# Fitting a minibinder to DNA polymerase III subunit chi

This site on the chi subunit of gammaproteobacterial DNA polymerase III poses a mixed chemical problem. Aromatic rings lie beside charged side chains and exposed loop backbone, so a binder must cover greasy surface without stranding the polar groups around it.

The target sequence: MTQVDFYVLQENGSLTAHAAVGRIAEKALSRGHQIFVQVKDEAAAIALHDSLWTFREASFLPHAIAGTDDGEPLVIGWDEPPVEQDDVLINTTGAVPGHFARFGRLAEIVAPDAATLEASREAWRFYRDRGYPLAKHDLS

The starting design, a 75-residue minibinder: NLFEEEEDPEERQIREAIEALAREVKRRFQREIAEAGSPRARARVHRKYKGRIRFLWDLYLSLQEEAREERRRRQ

The two are predicted to dock like this:
């Protein structure tokens, strides 16, 4: 059953959503996980891809945009993930991804804007009401 | 928290050593991308440095696994 973790960012905090993705990914990748990062569209994928080069000076995360990937452990996409992706899903969209239950782990990244907070509260209720293991983490 | 695990001192030393190499690789990347004068040249620089980052990552995982195996043998 998918383990769901919400990572809630602070308004006016120093940690951006892109940097939060990078730090969560560093931990998961160091444990041998394969990650798919769900974003809303191609522009968001390009922006995250560029940010992961620079989110931390010392980072060394192999990453690629879906469709251009060649064995990278972190893949960024805006469409349905390839069926072989079933390990870790990092969601940045605020909406429940229809394919989440295929993954062993789901990380929901919650940015501090009002629309994302509202959507994330709805997503939290969705997972809770269906009995998924659920935890919340405040990031700063 | 599934994504926040404690790192023992030997694992930290390994990560910090690879991070020092990654800093140098990324400095060279920035220099070469700034000097690339065409989309084709930039694409070649990107491919070169994607490969170097992947090498560092594979080395990191290999050294981490070796450290974890040795720790298990001592316990």
């Amino acid at each position: 059953m998918t383990q769901v973790d919400f990572y809630v960012l602070q308004e006016n905090g120093s940690l951006t959503a892109h940097a939060a993705v990078g730090r969560i990914a560093e931990k998961a990748l160091s444990r041998g996980h394969q990650i798919f990062v769900q974003v809303k569209d191609e522009a968001a994928a390009i922006a995250l891809h560029d940010s992961l080069w620079t989110f931390r000076e010392a980072s060394f995360l192999p990453h690629a945009i879906a469709g251009t990937d060649d064995g990278e452990p972190l893949v960024i996409g805006w469409d349905e993930p390839p069926v072989e992706q079933d390990d870790v899903l990092i969601n940045t969209t605020g909406a429940v991804p229809g394919h989440f239950a295929r993954f062993g782990r789901l990380a929901e990244i919650v940015a501090p804007d009002a629309a994302t907070l509202e959507a994330s509260r709805e997503a939290w209720r969705f997972y809770r009401d269906r009995g998924y293991p659920l935890a919340k983490h405040d990031l700063s | 928290n599934l994504f926040e695990e404690e790192e023992d001192p030997e694992e930290r030393q390994i990560r910090e050593a690879i991070e020092a190499l990654a800093r140098e690789v990324k400095r060279r990347f920035q220099r070469e991308i700034a000097e690339a004068g065409s989309p084709r040249a930039r694409a070649r620089v990107h491919r070169k440095y994607k490969g170097r980052i992947r090498f560092l990552w594979d080395l990191y995982l290999s050294l981490q696994e070796e450290a974890r195996e040795e720790r298990r043998r001592r316990q």

All structures and outcomes here are computed rather than measured, with each mutation's effect inferred from a predicted interface. Mutations are always in the binder, and each candidate is built on and compared with the reference, the best design so far.

## 1. Leu2, Ile18 and Ile53

Would p.Leu2Asp/p.Ile18Lys/p.Ile53Phe hurt the binder's grip? Yes, predicted binding weakens sharply. In the binder's opening loop, Asp2 gives up packing against target Arg105 and sits near the like-charged target Asp5. Binder Lys18 pairs with target Glu26 but approaches target Arg56, while binder Phe53 loses isoleucine's contact with target Pro62. Any of these could contribute.

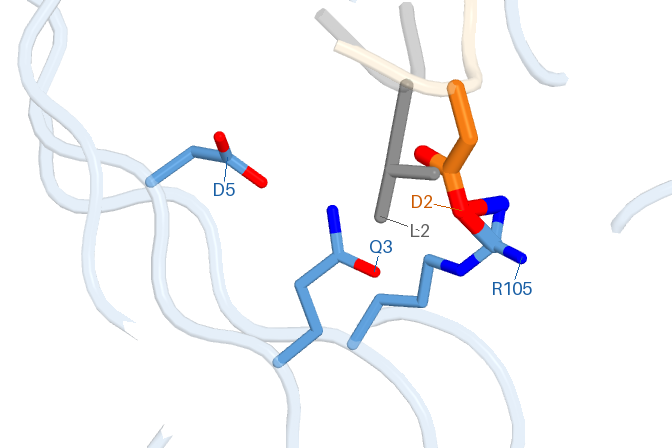
The p.Leu2Asp site, with the old side chain gray, the new one orange and target Gln3, Asp5 and Arg105 blue. Each close-up shows one of several predicted models, with close polar atoms joined by dashes; the description keeps to bonds found in a majority of the models.

## 2. Glu4, Glu19 and Gln30

Is it fair to call p.Glu4Lys/p.Glu19Arg/p.Gln30Arg a better binder? No, it is predicted to be far worse, and cannot be placed reliably on the target. Of the original residues, only Glu19 in helix 1 is well engaged, forming a salt bridge with target Arg56. Reversing that charge is a plausible cause, though not isolated here.

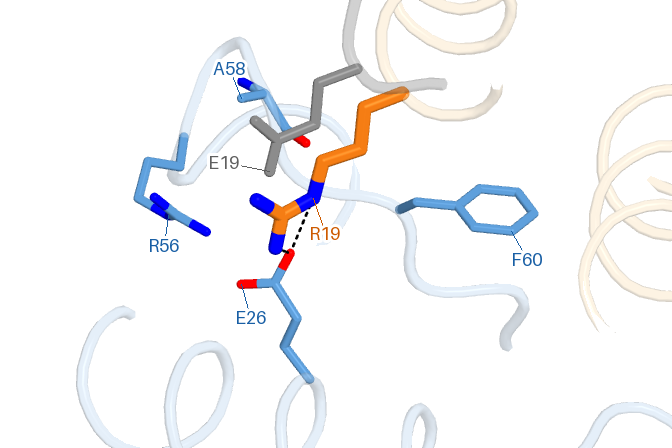
The p.Glu19Arg site with target Glu26, Arg56, Ala58 and Phe60.

## 3. Phe3, Arg54 and Arg68

Does p.Phe3Trp/p.Arg54Tyr/p.Arg68Thr make a better binder? No, a much worse one in the prediction. Binder Trp3 finds new packing, but the departing arginines take away hydrogen bonds to the backbone of target Gly71 and Ser30. Binder Lys26 also loses some backbone bonds. Extra aromatic surface apparently cannot compensate.

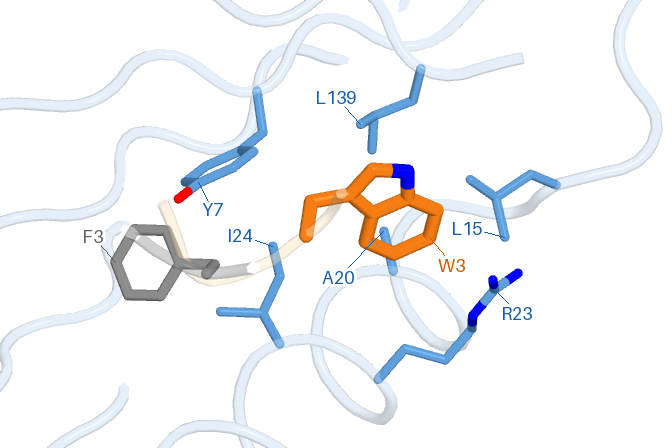
The p.Phe3Trp site, old binder overlaid on the new pose, with target Tyr7, Leu15, Arg23, Ile24 and Leu139.

## 4. Glu5

Does binding rise after p.Glu5Pro? No, it is predicted to stay flat. This loop position loses a salt bridge to target Arg31 and a backbone hydrogen bond to target Lys27, although proline rests against both. Those polar links may be worth little, as is common where water competes for them.

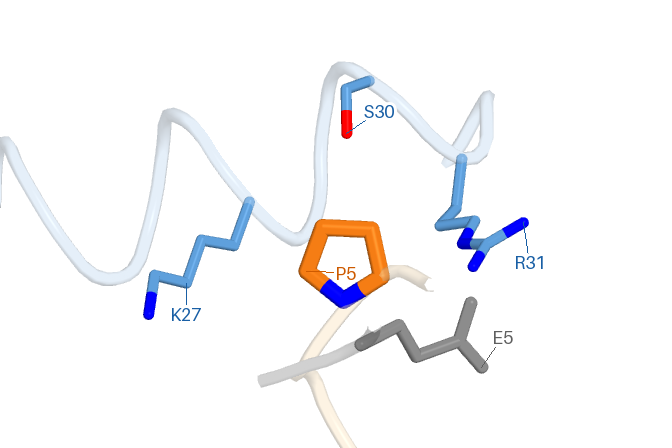
The p.Glu5Pro site with target Lys27, Ser30 and Arg31.

## 5. Arg54

Is the binder improved by p.Arg54Glu? It appears not; predicted binding worsens greatly. From helix 2, arginine lies against target Pro62 and hydrogen-bonds to the backbone of target Gly71. Glutamate does neither and brings negative charge near target Glu72, probably adding repulsion to the loss.

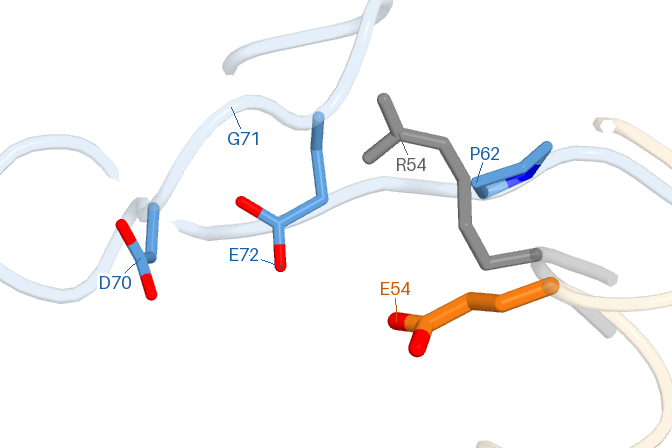
The p.Arg54Glu site with target Pro62, Asp70, Gly71 and Glu72.

## 6. Lys26

Is p.Lys26Ser better, worse or equivalent? Worse, by prediction. Lysine reaches from helix 1 to the backbone of target Trp53, Arg56, Glu57 and Ser59, and also bonds to that serine's side chain. Backbone oxygens make good partners for its charged tip. The new serine touches target Ala58 but seems too short to replace this network.

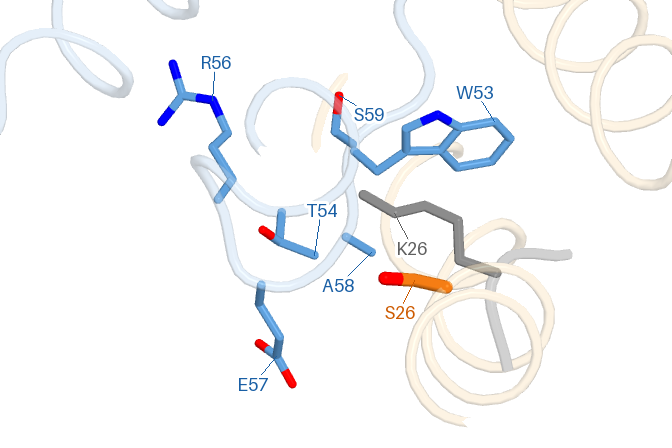
The p.Lys26Ser site with target Trp53 and Arg56 through Ser59.

## 7. Tyr49

Would p.Tyr49Asp hurt the binder's grip? Yes, modelled binding falls steeply. This helix 2 tyrosine only grazes target Trp53, and aspartate makes no lasting contact, so direct contacts hardly explain the drop. Binder Lys26 loses bonds to target Arg56 and Ser59, hinting at an indirect disturbance.

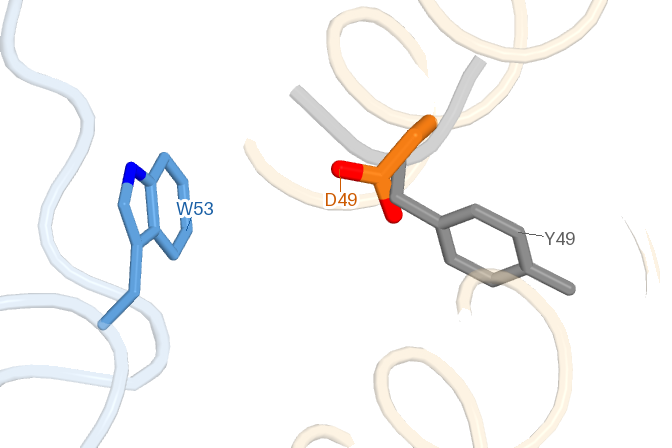
The p.Tyr49Asp site with target Trp53.

## 8. Lys26 again

Should we expect p.Lys26Arg to beat the reference? No, it is predicted to bind worse. Arginine keeps the charge, yet merely leans on target Glu57 without lysine's hydrogen bonds. Together with the serine result, this suggests that the target loop needs both lysine's reach and its compact tip.

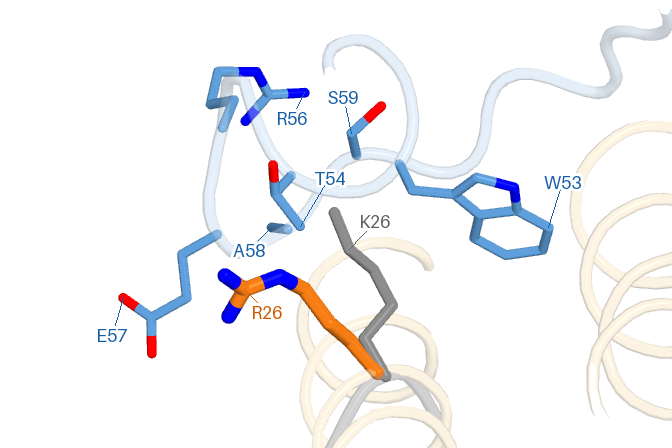
The p.Lys26Arg site with target Trp53 and Arg56 through Ser59.

## 9. Leu2 and Ala22

Does p.Leu2Met/p.Ala22Glu make a better binder? No, the prediction is far worse, with no dependable binding position. In the reference, binder Leu2 meets target Arg105 and binder Ala22 sits against target Phe60. A larger, charged residue may fit poorly against that ring, but the two mutations cannot be separated.

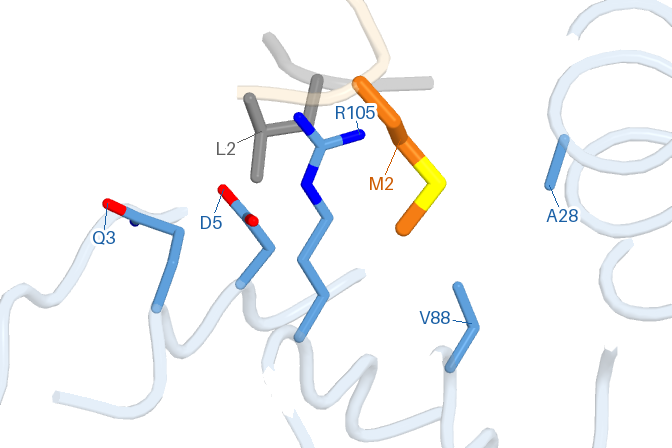
The p.Leu2Met site with target Asp5, Val88 and Arg105.

## 10. Glu19

Does binding rise after p.Glu19Gln? No, predicted binding drops sharply and the pose becomes uncertain. Glutamate pairs with target Arg56 while lying against target Ala58 and Phe60. Glutamine is similar in size but neutral, so the negative charge probably matters, consistent with candidate 2.

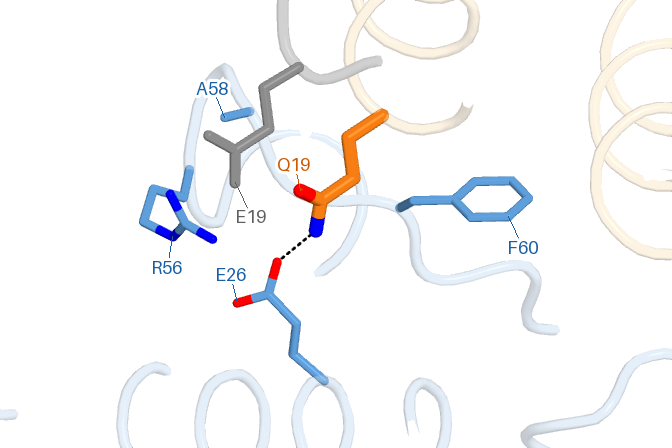
The p.Glu19Gln site with target Glu26, Arg56, Ala58 and Phe60.

## 11. His46

Is the binder improved by p.His46Tyr? It appears so; predicted binding strengthens. Histidine has no stable partner at this helix 2 position, whereas tyrosine settles against target His49 and Trp53. Binder Lys50 now meets that tryptophan too. The larger ring probably helps cover this aromatic patch, and the candidate replaces the starting design as the reference.

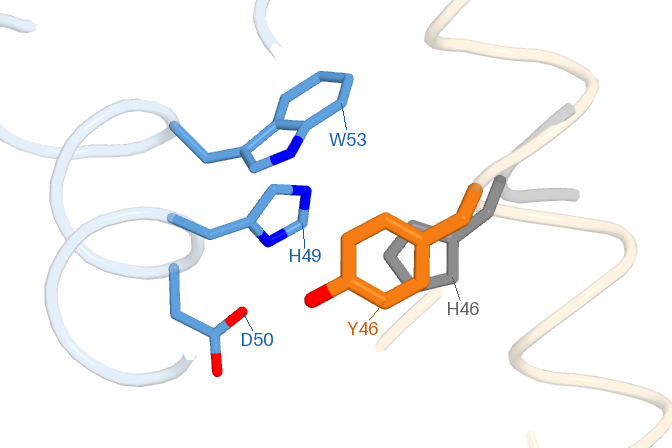
The p.His46Tyr site with target His49, Asp50 and Trp53.

## 12. Phe29

Is p.Phe29Leu better, worse or equivalent? Equivalent, as modelled. Both side chains reach from helix 1 to target Trp53, suggesting that hydrophobic contact suffices here without an aromatic ring. The reference is unchanged.

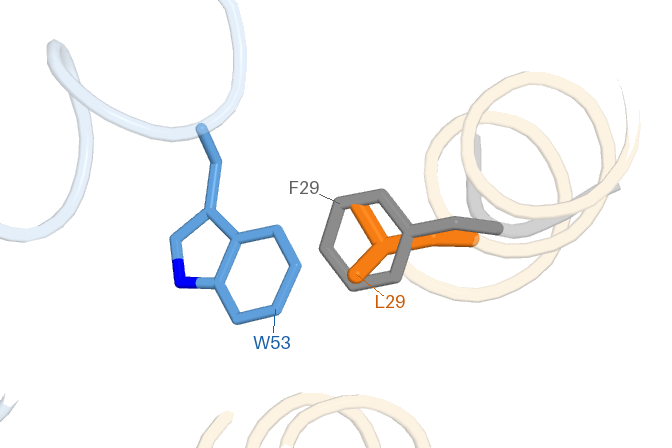
The p.Phe29Leu site with target Trp53.

## 13. Leu2

Would p.Leu2Ala hurt the binder's grip? No, binding is expected to hold steady. Leucine's packing against target Arg105 disappears, but alanine touches target Asp5 and forms backbone hydrogen bonds with target Tyr7 and Arg105. The loop seems able to adjust. The reference keeps leucine.

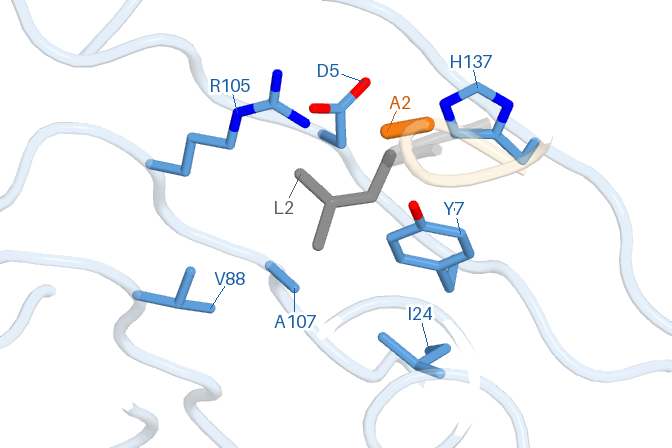
The p.Leu2Ala site with target Asp5, Tyr7 and Arg105.

## 14. Arg23 and Trp57

Is it fair to call p.Arg23Val/p.Trp57His a better binder? Yes, it is predicted to bind better. Binder Val23 keeps arginine's contacts with target Glu57 and Ala58. Binder His57 retains target Leu29 and Pro62 but lets go of target Ser30 and Phe60. Elsewhere, binder Tyr46 gains a hydrogen bond to target Asp50, and binder Leu61 reaches target Gly32. The helices may seat better, though neither mutation can take sole credit. Both carry forward.

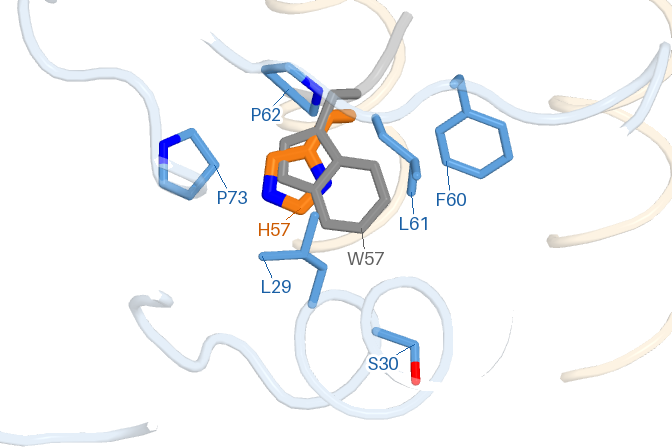
The p.Trp57His site with target Leu29, Ser30, Phe60 and Pro62.

## 15. Leu21, Phe29 and Lys50

Does p.Leu21Gln/p.Phe29Leu/p.Lys50Arg make a better binder? Yes, the prediction says it does. Binder Lys50 contacts target His49 and Trp53. Arginine keeps the tryptophan and, on the target, adds packing with Ala64, a hydrogen bond to the Thr68 backbone and a salt bridge with Glu72. That makes it a plausible contributor, since binder position 21 has no lasting contact and p.Phe29Leu is neutral in candidate 12, but its effect is not isolated. All three enter the reference.

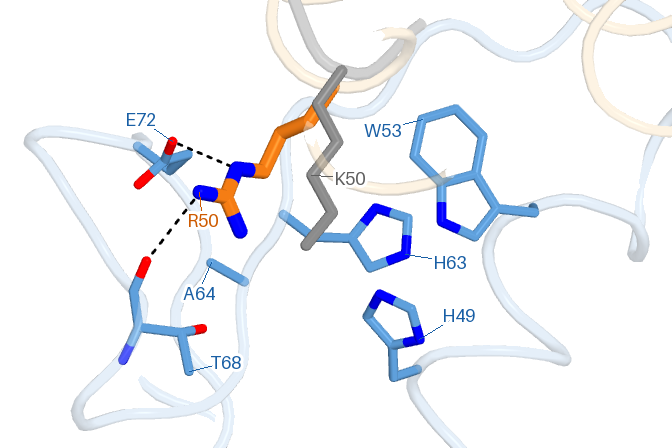
The p.Lys50Arg site with target His49, Trp53, Ala64, Thr68 and Glu72.

## 16. Gln30

Does binding rise after p.Gln30Phe? No, computed binding stays level. Phenylalanine in helix 1 presses against target Trp53 and Thr54, which glutamine only brushes. However, binder Arg50 loses contact with the same tryptophan, so gain and loss may cancel. Glutamine stays.

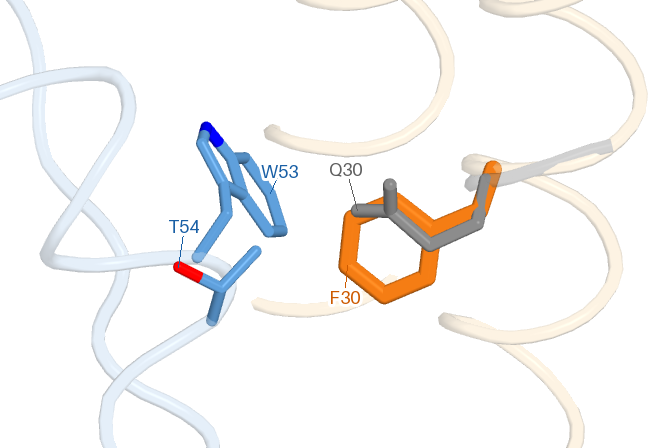
The p.Gln30Phe site with target Trp53 and Thr54.

## 17. Leu2, Glu5 and Gln30

Is the binder improved by p.Leu2Glu/p.Glu5Pro/p.Gln30Phe? It appears not; the prediction hardly moves. Binder Glu2 gains a salt bridge to target Arg105 and a hydrogen bond to target Tyr7, but nears the negative target Asp5. Binder Pro5 meets target Lys27, and binder Phe30 again covers target Trp53 and Thr54. New contacts need not bring a net benefit.

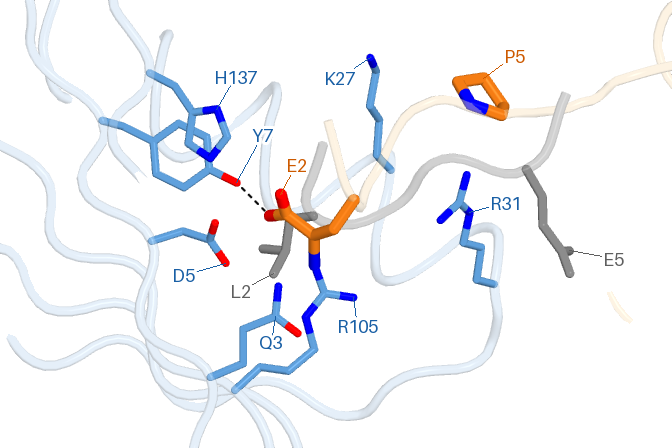
The p.Leu2Glu/p.Glu5Pro sites with target Asp5, Tyr7, Lys27, Arg31 and Arg105.

## 18. Asn1

Is p.Asn1Ser better, worse or equivalent? Equivalent in predicted binding. The reference's terminal asparagine only skims target Tyr7 and His137, and serine has no consistent partner, so there is probably little to lose.

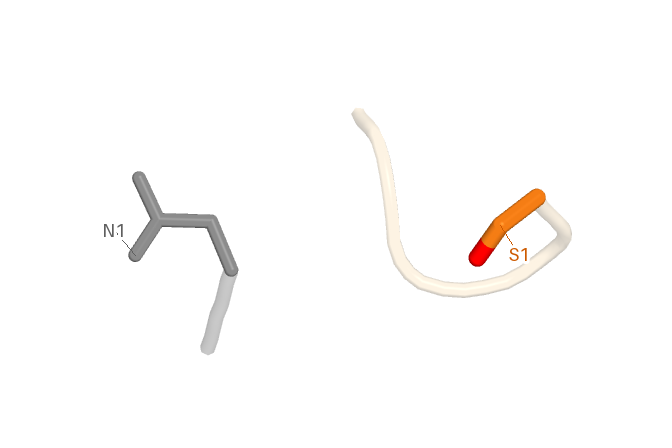
The p.Asn1Ser site, old binder overlaid on the new pose, with no target residue near enough to draw.

## 19. Glu5 again

Would p.Glu5Pro hurt the current reference's grip? No, predicted binding holds steady. Glutamate and proline each make only glancing contact with target Arg31, again suggesting a tolerant position. The reference stands.

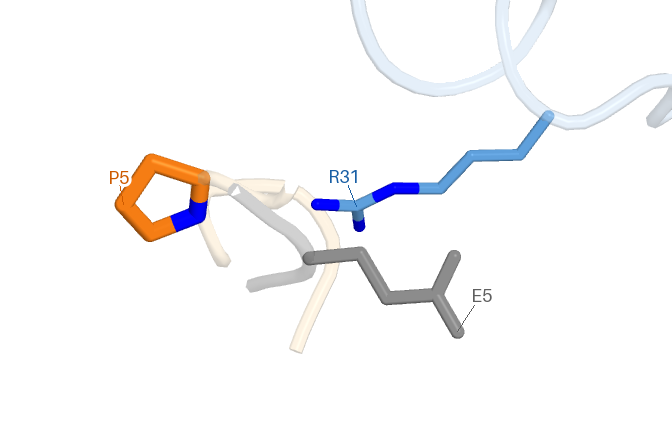
The p.Glu5Pro site, old binder overlaid on the new pose, with target Arg31.

## What this target wants

The best design is candidate 15, carrying p.Leu21Gln/p.Arg23Val/p.Phe29Leu/p.His46Tyr/p.Lys50Arg/p.Trp57His. Its interface is confidently modelled, and it is predicted to bind far better than the start.

Its sequence: NLFEEEEDPEERQIREAIEAQAVEVKRRLQREIAEAGSPRARARVYRKYRGRIRFLHDLYLSLQEEAREERRRRQ

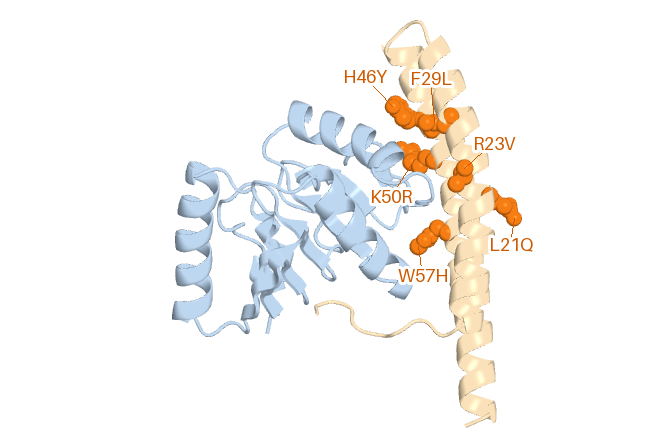
The final complex, with the target pale blue, the binder pale orange and side chains that differ from the start as orange spheres.

The predictions favor hydrophobic cover for target Trp53, Phe60 and Pro62, supplied by binder Ile18, Ala22, Leu29, Ile53 and Tyr60 and extended by a tyrosine at 46. Around that patch they favor specific polar partners on the binder: glutamate at 19 for target Arg56, lysine at 26 for the target's loop backbone, and arginine at 54 for the backbone of target Gly71. Binder Val23 with His57, and Arg50 with Gln21 and Leu29, are favored as combinations.

The predictions argue against removing the charge at binder position 19, swapping its Lys26 even for arginine, or placing acids at its positions 49 and 54. They are largely indifferent to the single mutations tried at binder positions 1, 2, 5, 29 and 30. The favored approach is to preserve the polar anchors while extending contact around target Trp53.